Scientist: The target is an FHA domain-containing protein: MLGRSTDADVRIDDPGVSRRHCEIRTGTPSTIQDLGSTNGIVVDGQHTTRATLRDGSRIVVGSTTVIYRQAEG

The starting antibody Fv, numbered sequentially along each chain, is: VH: QVQLVQSGAEVKKPGSSVKVSCKASGGTLSDYEISWVRQAPGQGLEYLGYIFGSELGANYNEKFKGRVTITADKSTSTAYMELSSLRSEDTAVYYCARYTRGRGYNVPDEYVWGQGTMVTVSS VL: DVVMTQSPLSLPVTLGQPASISCRSSQSLDDSLGISLLNWFQQRPGQSPRRLIYKASNRDSGVPDRFSGSGSGTDFTLKISRVEAEDVGVYYCMQNYWDIDTFGQGTKLEIK

The predicted pose of the binder on its target:
């Protein structure tokens, strides 16, 4: 889970990020889900609540950009 | 270990505002999320919103957006909830609650409630 | 909004008998690790709520063994193996997976 909360797996120090902002589920394909955040998510330039991800996908939350990297295996 | 102590009961007229305080003892607010929840008489629990004690602002349940303001004062370890344009249906017990992260993987998370503050809105 | 629906809303139980409360969520509460972010609270008359169960099945500190939680996804259950007089109160499920917490309507447990 990505967010501002102390229990986030990826904590993002950005005022535009909700405590529980979004979550990535790894798989074939990997997906991202907005968790009802105030400001939403942008994935590869598209405002969405849910998207598939590939290695190198660009995720914007608040004013922070996160690059999704998929490990081999 | 951390206690949440809320301000006393209030009686308010419709159209006014109320500000409820929630003081944390035994720690600082910067490590905590403070949530606000209310309960109308004979009714269930309703979530209002939360604030980080680290000054990152507050987020609100959309139902209350524009009427509720949640703030914190780090120097006094006190959080505040202010509800404006009061109506009779805002009569409720207002609770603050704190979520404490576990330090280390062996320490469980905690969810601690204040004692509640009765706000009565009557004409 | 994530809607939490409890059943039953009123639960009269004979002392020493089991009780079971159902909670259903309009959306899954399972995170990417398969952990269900569902809590159960007890509110005794005139008191603040107290958490009994977190992460669907973990008893909070000081909660008696007669309380157990189960379920995943959208369907959850709180069980009391043998109801005692001190168990009288209202029980709420609450989700904390989605950003804004939401509660069930409550189940009032009474001794008949």
């Amino acid at each position: 889970m990505l967010g501002r909360s102390t229990d986030a797996d990826v904590r993002i120090d950005d005022p535009g990020v909700s405590r529980r902002h979004c979550e990535i589920r790894t798989g074939t394909p990997s997906t991202i889900q907005d968790l009802g955040s105030t400001n939403g998510i942008v994935v590869d330039g598209q405002h969405t609540t849910r998207a598939t991800l590939r290695d190198g996908s660009r995720i914007v939350v608040g004013s922070t950009t996160v690059i999704y990297r998929q490990a081999e295996g | 270990q951390v206690q949440l102590v809320q301000s006393g009961a209030e009686v308010k007229k419709p159209g006014s505002s109320v500000k409820v305080s929630c003081k944390a003892s035994g720690g600082t607010l910067s490590d905590y999320e403070i949530s606000w929840v209310r309960q109308a008489p004979g009714q269930g629990l309703e979530y209002l919103g939360y604030i980080f004690g680290s000054e990152l602002g507050a987020n609100y349940n959309e139902k209350f957006k524009g009427r509720v303001t949640i703030t914190a004062d780090k120097s006094t370890s006190t959080a505040y909830m202010e509800l404006s344009s009061l109506r009779s249906e805002d009569t409720a017990v207002y609770y603050c609650a704190r979520y404490t992260r576990g330090r280390g993987y062996n320490v469980p998370d905690e969810y601690v409630w204040g004692q509640g503050t009765m706000v009565t809105v009557s004409s | 909004d994530v809607v939490m629906t409890q059943s039953p809303l009123s639960l009269p139980v004979t002392l020493g008998q089991p009780a079971s409360i159902s909670c259903r969520s309009s959306q899954s509460l399972d995170d990417s690790l398969g952990i269900s972010l569902l809590n159960w609270f007890q509110q005794r008359p005139g008191q603040s709520p107290r958490r009994l169960i977190y992460k669907a099945s973990n008893r909070d500190s000081g909660v008696p063994d007669r309380f157990s939680g189960s379920g995943s996804g959208t369907d959850f259950t709180l069980k009391i193996s043998r109801v005692e007089a001190e168990d009288v109160g209202v029980y709420y499920c609450m989700q904390n997976y989605w950003d804004i917490d939401t509660f069930g309507q409550g189940t009032k447990l009474e001794i008949k």

Colleague: All structures and outcomes here come from comparing computed models, not from measurements.

Scientist: With D to V at light-chain position 30, in CDR-L1, would the binder hold the target more firmly?

Colleague: No, about as firmly as before, by prediction, so the starting design remains the current lead. This position hydrogen-bonds to target R25 through its backbone, which valine also does.

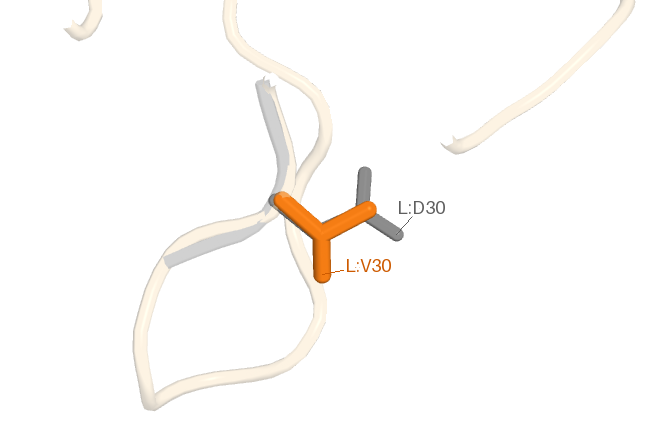
Light-chain D to V at position 30, old side chain gray and new orange, with no target residue (blue in other close-ups) near enough to draw. The close-ups each come from a single predicted structure, whose polar contacts are dashed; the text goes by what most predictions agree on, which may be fewer bonds.

Scientist: What is the net effect of D to N at light-chain position 31 with L to K at 33, both in CDR-L1?

Colleague: A large predicted gain in binding, and this becomes the current lead. Light-chain N31 keeps the backbone hydrogen bond to target R25 while removing a negative charge beside target E23. Light-chain K33 forms a salt bridge with target D9, where leucine had no consistent contact. Both plausibly suit this acidic patch, but their contributions aren't separated.

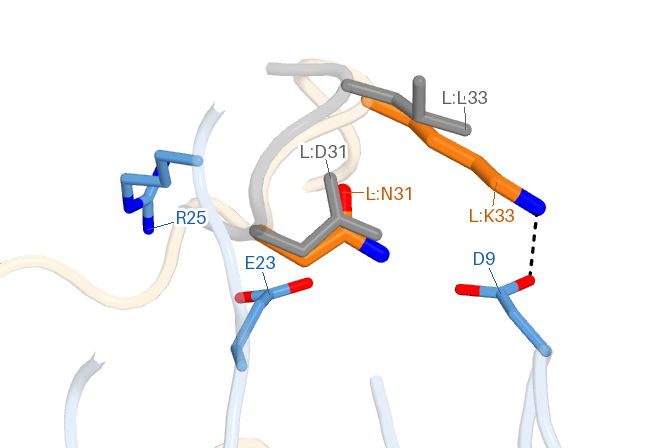
Light-chain D to N at 31 and L to K at 33, with target D9, E23 and R25.

Scientist: Does S to D at neighboring light-chain position 32 strengthen, weaken or preserve binding?

Colleague: Weakens it, by the computed estimate. Serine's side-chain hydrogen bond to target E23 gives way to a negative charge near target D9 and E23, which probably repel it. Light-chain N31 also loses its bond to target R25.

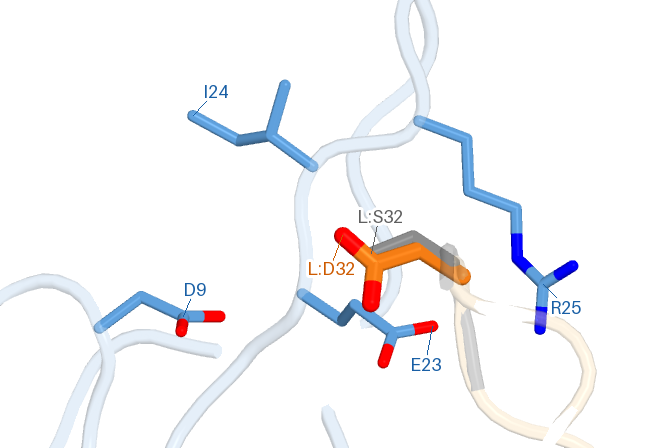
Light-chain S to D at 32, with target D9, E23, I24 and R25.

Scientist: Which way does binding move with E to S at heavy-chain position 33, in CDR-H1?

Colleague: Sharply downward, in the prediction. Glutamate forms a salt bridge with target R19, which neutral serine cannot. The variant has no reliable modelled placement, so its contacts are unknown.

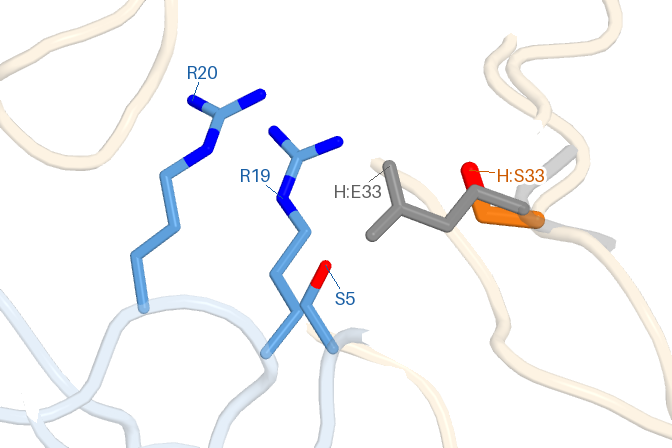
Heavy-chain E to S at 33, overlaid on the earlier pose, with target S5, R19 and R20.

Scientist: True or false: E to Q at that same position would favor binding.

Colleague: False; it is predicted to disfavor binding strongly. Again, no trustworthy pose emerges. Glutamine is about glutamate's size but uncharged, suggesting that the charge facing target R19 is what matters.

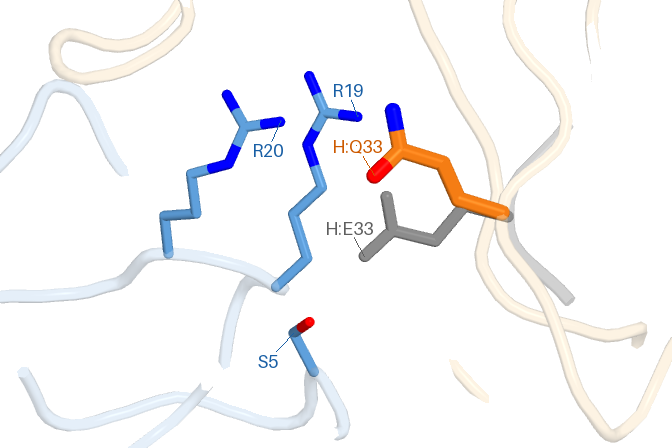
Heavy-chain E to Q at 33, overlaid on the earlier pose, with target S5, R19 and R20.

Scientist: Any binding penalty from E to D at heavy-chain position 33?

Colleague: None; it's a predicted bonus, and the substitution joins the current lead. Aspartate keeps the salt bridge and also packs against target R19, although heavy-chain Y99 loses a hydrogen bond to target D7. The shorter acid seems to fit better.

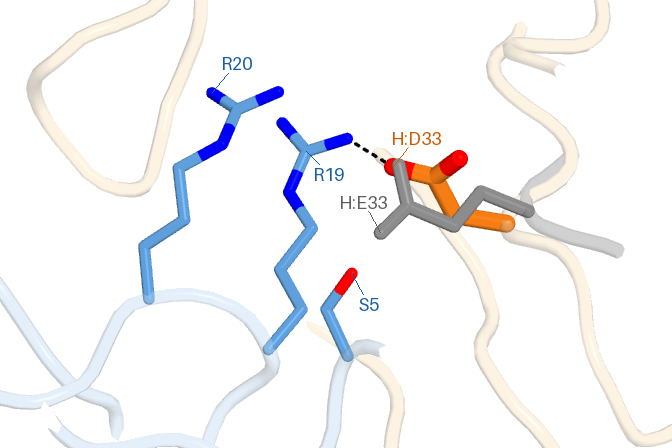
Heavy-chain E to D at 33, with target S5, R19 and R20.

Scientist: Would D to W at light-chain position 99 with D to Y at 101, in CDR-L3, give a firmer hold?

Colleague: No, a far weaker one is predicted. Both aspartates form salt bridges with target R19, and light-chain D101 also pairs with target R20. The variant cannot be placed reliably; bulky, neutral rings presumably leave those arginines short of partners.

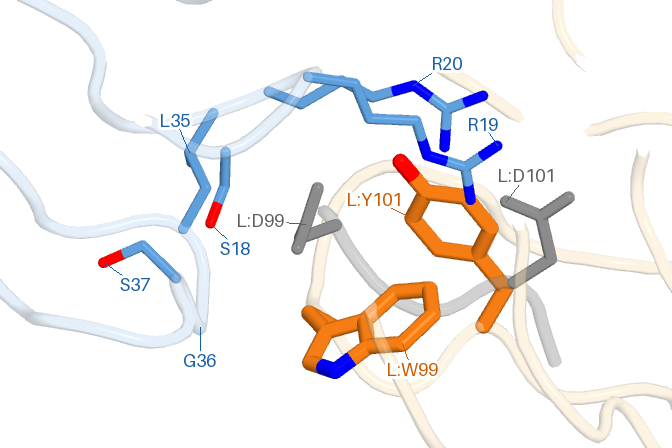
Light-chain D to W at 99 and D to Y at 101, overlaid on the earlier pose, with target R19, R20 and L35.

Scientist: What is the net effect of D to V at light-chain position 30, now on the current lead?

Colleague: A net loss in predicted binding this time. The backbone bond to target R25 persists, and heavy-chain D31 gains one to target T6, so the contacts don't explain the loss.

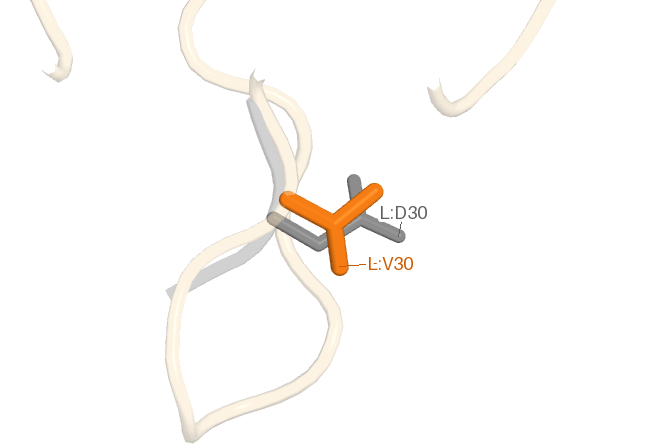
Light-chain D to V at 30, with no target residue near enough to draw.

Scientist: What is your estimate for D to E at heavy-chain position 33 with N to L at light-chain position 96, in CDR-L3?

Colleague: Modelled binding weakens greatly. Glutamate retains the salt bridge to target R19 and hydrogen-bonds to target S5, but loses the packing and approaches acidic target D7. Leucine preserves the backbone bond to target R20. Heavy-chain A58 and N59 lose bonds to target T38 and G36. Undoing the earlier gain probably contributes, but leucine's share is unknown.

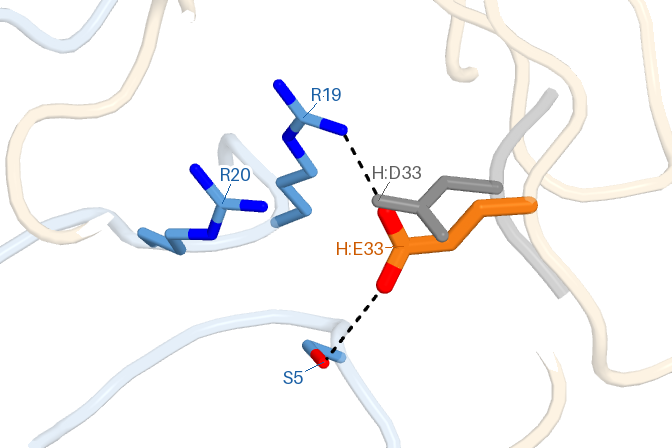
Heavy-chain D to E at 33, with target S5, R19 and R20.

Scientist: In which direction does D to R at light-chain position 99 take binding?

Colleague: Steeply downward, as computed. Aspartate pairs with target R19, rests against target R20 and hydrogen-bonds to its backbone. No dependable pose results with arginine, whose positive charge would likely repel both.

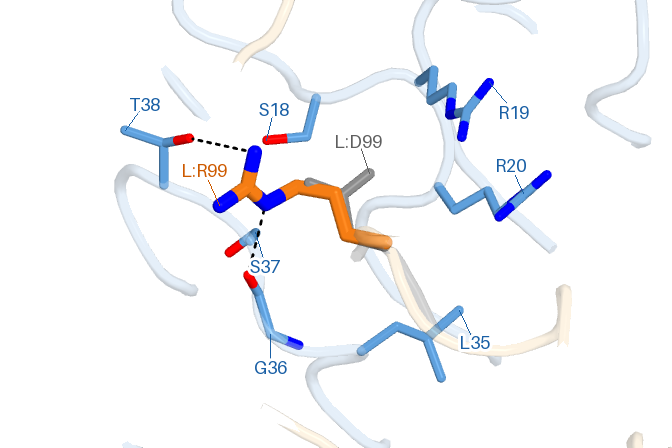
Light-chain D to R at 99, with target R19, R20, L35 and G36.

Scientist: True or false: Y to D at heavy-chain position 50, in CDR-H2, would favor binding.

Colleague: False; expected binding is much worse. Tyrosine lies against target R19 and hydrogen-bonds to its backbone. The new aspartate forms a salt bridge with that arginine, but heavy-chain D33 loses its own and sits near target D7. The added acid seems to displace an existing partner.

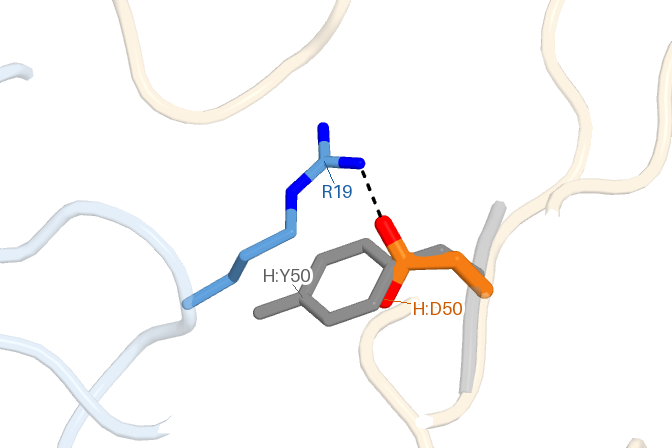
Heavy-chain Y to D at 50, the old binder overlaid on the new pose, with target R19.

Scientist: Any penalty from D to Y at heavy-chain position 31, in CDR-H1?

Colleague: Yes, a predicted binding penalty. Aspartate grazes target T6 and R11, while tyrosine grazes only T6. Such faint contacts offer little explanation.

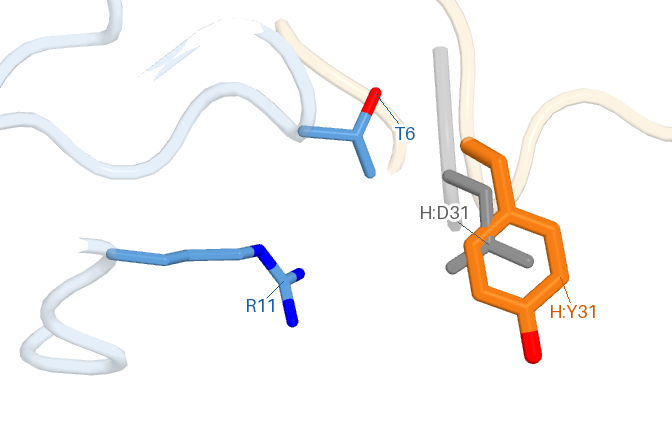
Heavy-chain D to Y at 31, with target T6 and R11.

Scientist: With L to Y at light-chain position 37, in CDR-L1, would the binder hold on more firmly?

Colleague: Yes, more firmly in the prediction, making this the current lead. Leucine has no stable contact and tyrosine only brushes target D7, so the benefit may be indirect. Heavy-chain D31 gains a salt bridge to target R11, and heavy-chain R101 and R103 settle against target R20 and D7, respectively. Light-chain Y97 stops packing against target E23.

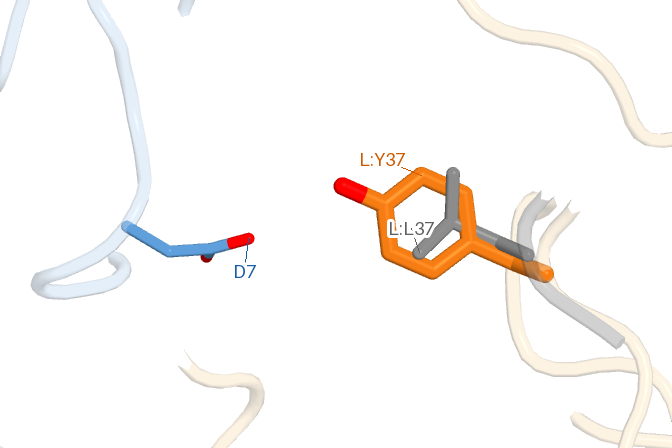
Light-chain L to Y at 37, with target D7.

Scientist: What is the net effect of Y to F at heavy-chain position 50 with D to N at light-chain position 99?

Colleague: A large net loss in modelled binding. Phenylalanine still lies against target R19 but lacks the hydroxyl that bonds to its backbone. Asparagine loses the salt bridge to target R19 and the contacts with target R20, while gaining a bond to target G36's backbone. Either substitution, or both, could be responsible.

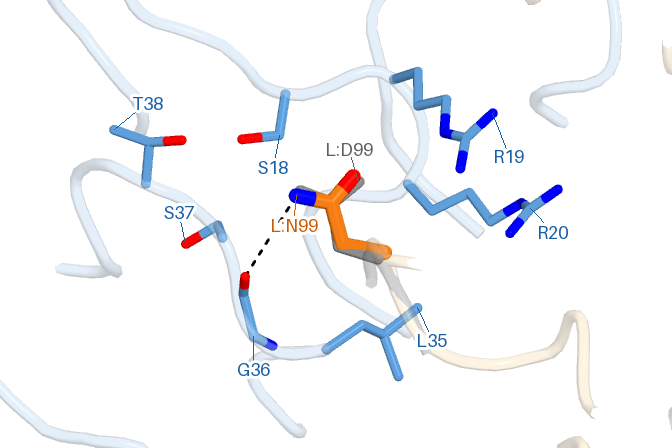
Light-chain D to N at 99, with target R19, R20, L35 and G36.

Scientist: Does F to L at heavy-chain position 52, in CDR-H2, strengthen, weaken or preserve binding?

Colleague: Preserves it, by this prediction, and the current lead stands. Phenylalanine packs against target R4 and S5; leucine meets target R4 and R19 and adds a backbone hydrogen bond to R4. Another hydrophobic side chain apparently serves.

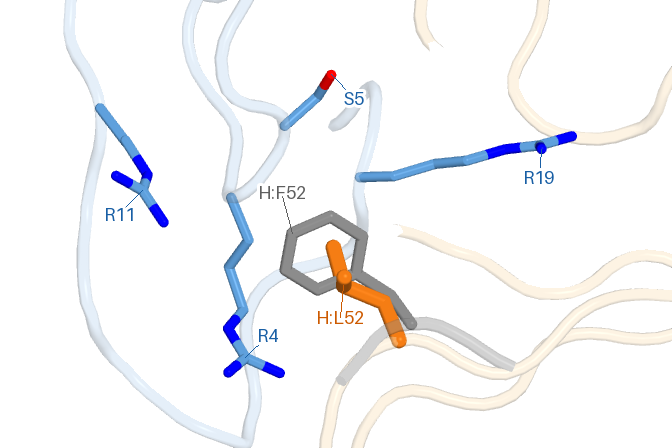
Heavy-chain F to L at 52, with target R4, S5, R11 and R19.

Scientist: Which way does binding go with D to G at heavy-chain position 31?

Colleague: Neither way, as predicted, so aspartate stays. Glycine gives up the salt bridge to target R11 and most contact with target T6. Heavy-chain E55 gains a salt bridge to target R4, which may compensate.

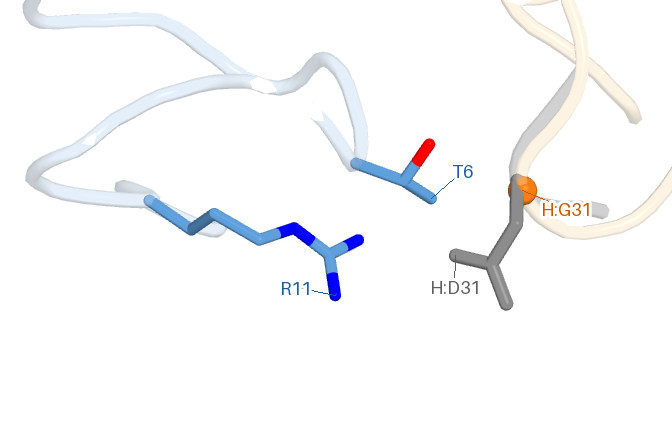
Heavy-chain D to G at 31, with target T6 and R11.

Scientist: True or false: Y to S at heavy-chain position 50 with F to N at 52 would favor binding.

Colleague: False; predicted binding falls a long way. Serine hydrogen-bonds to target R19 and asparagine to target R4's backbone, but the rings' packing against target R19, R4 and S5 disappears. Heavy-chain D31 also loses its salt bridge. The new polar contacts seem unable to cover those losses.

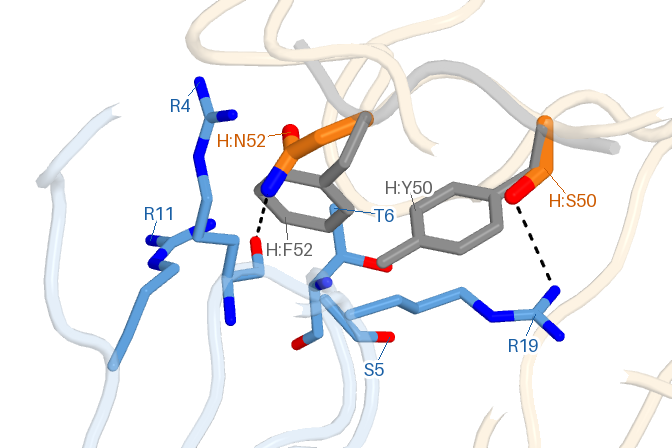
Heavy-chain Y to S at 50 and F to N at 52, the old binder overlaid on the new pose, with target R4, S5, T6 and R19.

Scientist: Any binding penalty from N to Q at light-chain position 96?

Colleague: Yes, a large predicted one. The backbone bond to target R20 remains and hydrogen bonds appear elsewhere, so the contacts don't account for it.

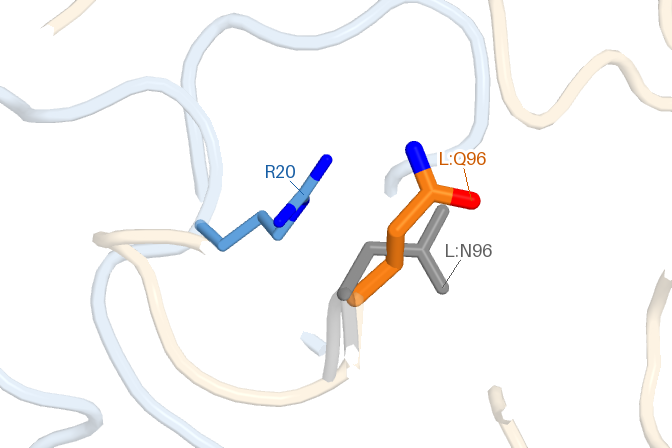
Light-chain N to Q at 96, with target R20.

Scientist: Which design comes out best overall?

Colleague: The one carrying light-chain D to N at 31, L to K at 33 and L to Y at 37, plus heavy-chain E to D at 33. It is predicted to bind far better than the start, with a confidently modelled interface: VH: QVQLVQSGAEVKKPGSSVKVSCKASGGTLSDYDISWVRQAPGQGLEYLGYIFGSELGANYNEKFKGRVTITADKSTSTAYMELSSLRSEDTAVYYCARYTRGRGYNVPDEYVWGQGTMVTVSS VL: DVVMTQSPLSLPVTLGQPASISCRSSQSLDNSKGISYLNWFQQRPGQSPRRLIYKASNRDSGVPDRFSGSGSGTDFTLKISRVEAEDVGVYYCMQNYWDIDTFGQGTKLEIK

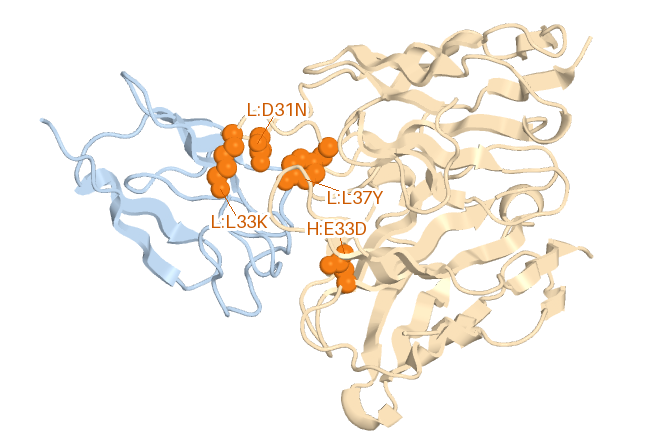
The whole final complex, target pale blue and binder pale orange, with side chains that differ from the start as orange spheres.

Scientist: What does this target want from a binder?

Colleague: The predictions favor acids around target R19 and R20: aspartates at light-chain 99 and 101, and aspartate over glutamate at heavy-chain 33. Alongside them, they favor tyrosine at heavy-chain 50 and a hydrophobic residue, phenylalanine or leucine, at heavy-chain 52. Light-chain Y97 and W98 pack against target L35, though no variant tests them.

Near acidic target D9 and E23, the preference shifts to neutral or positive side chains, as in light-chain N31, S32 and K33. Tyrosine is favored at light-chain 37, perhaps indirectly.

The predictions argue against adding an acid beside target E23, neutralizing or reversing the charges facing target R19 and R20, or trading both rings at heavy-chain 50 and 52 for small polar residues. They also favor keeping light-chain N96 and D30: a residue that bonds to the target only through its backbone is not necessarily free to change.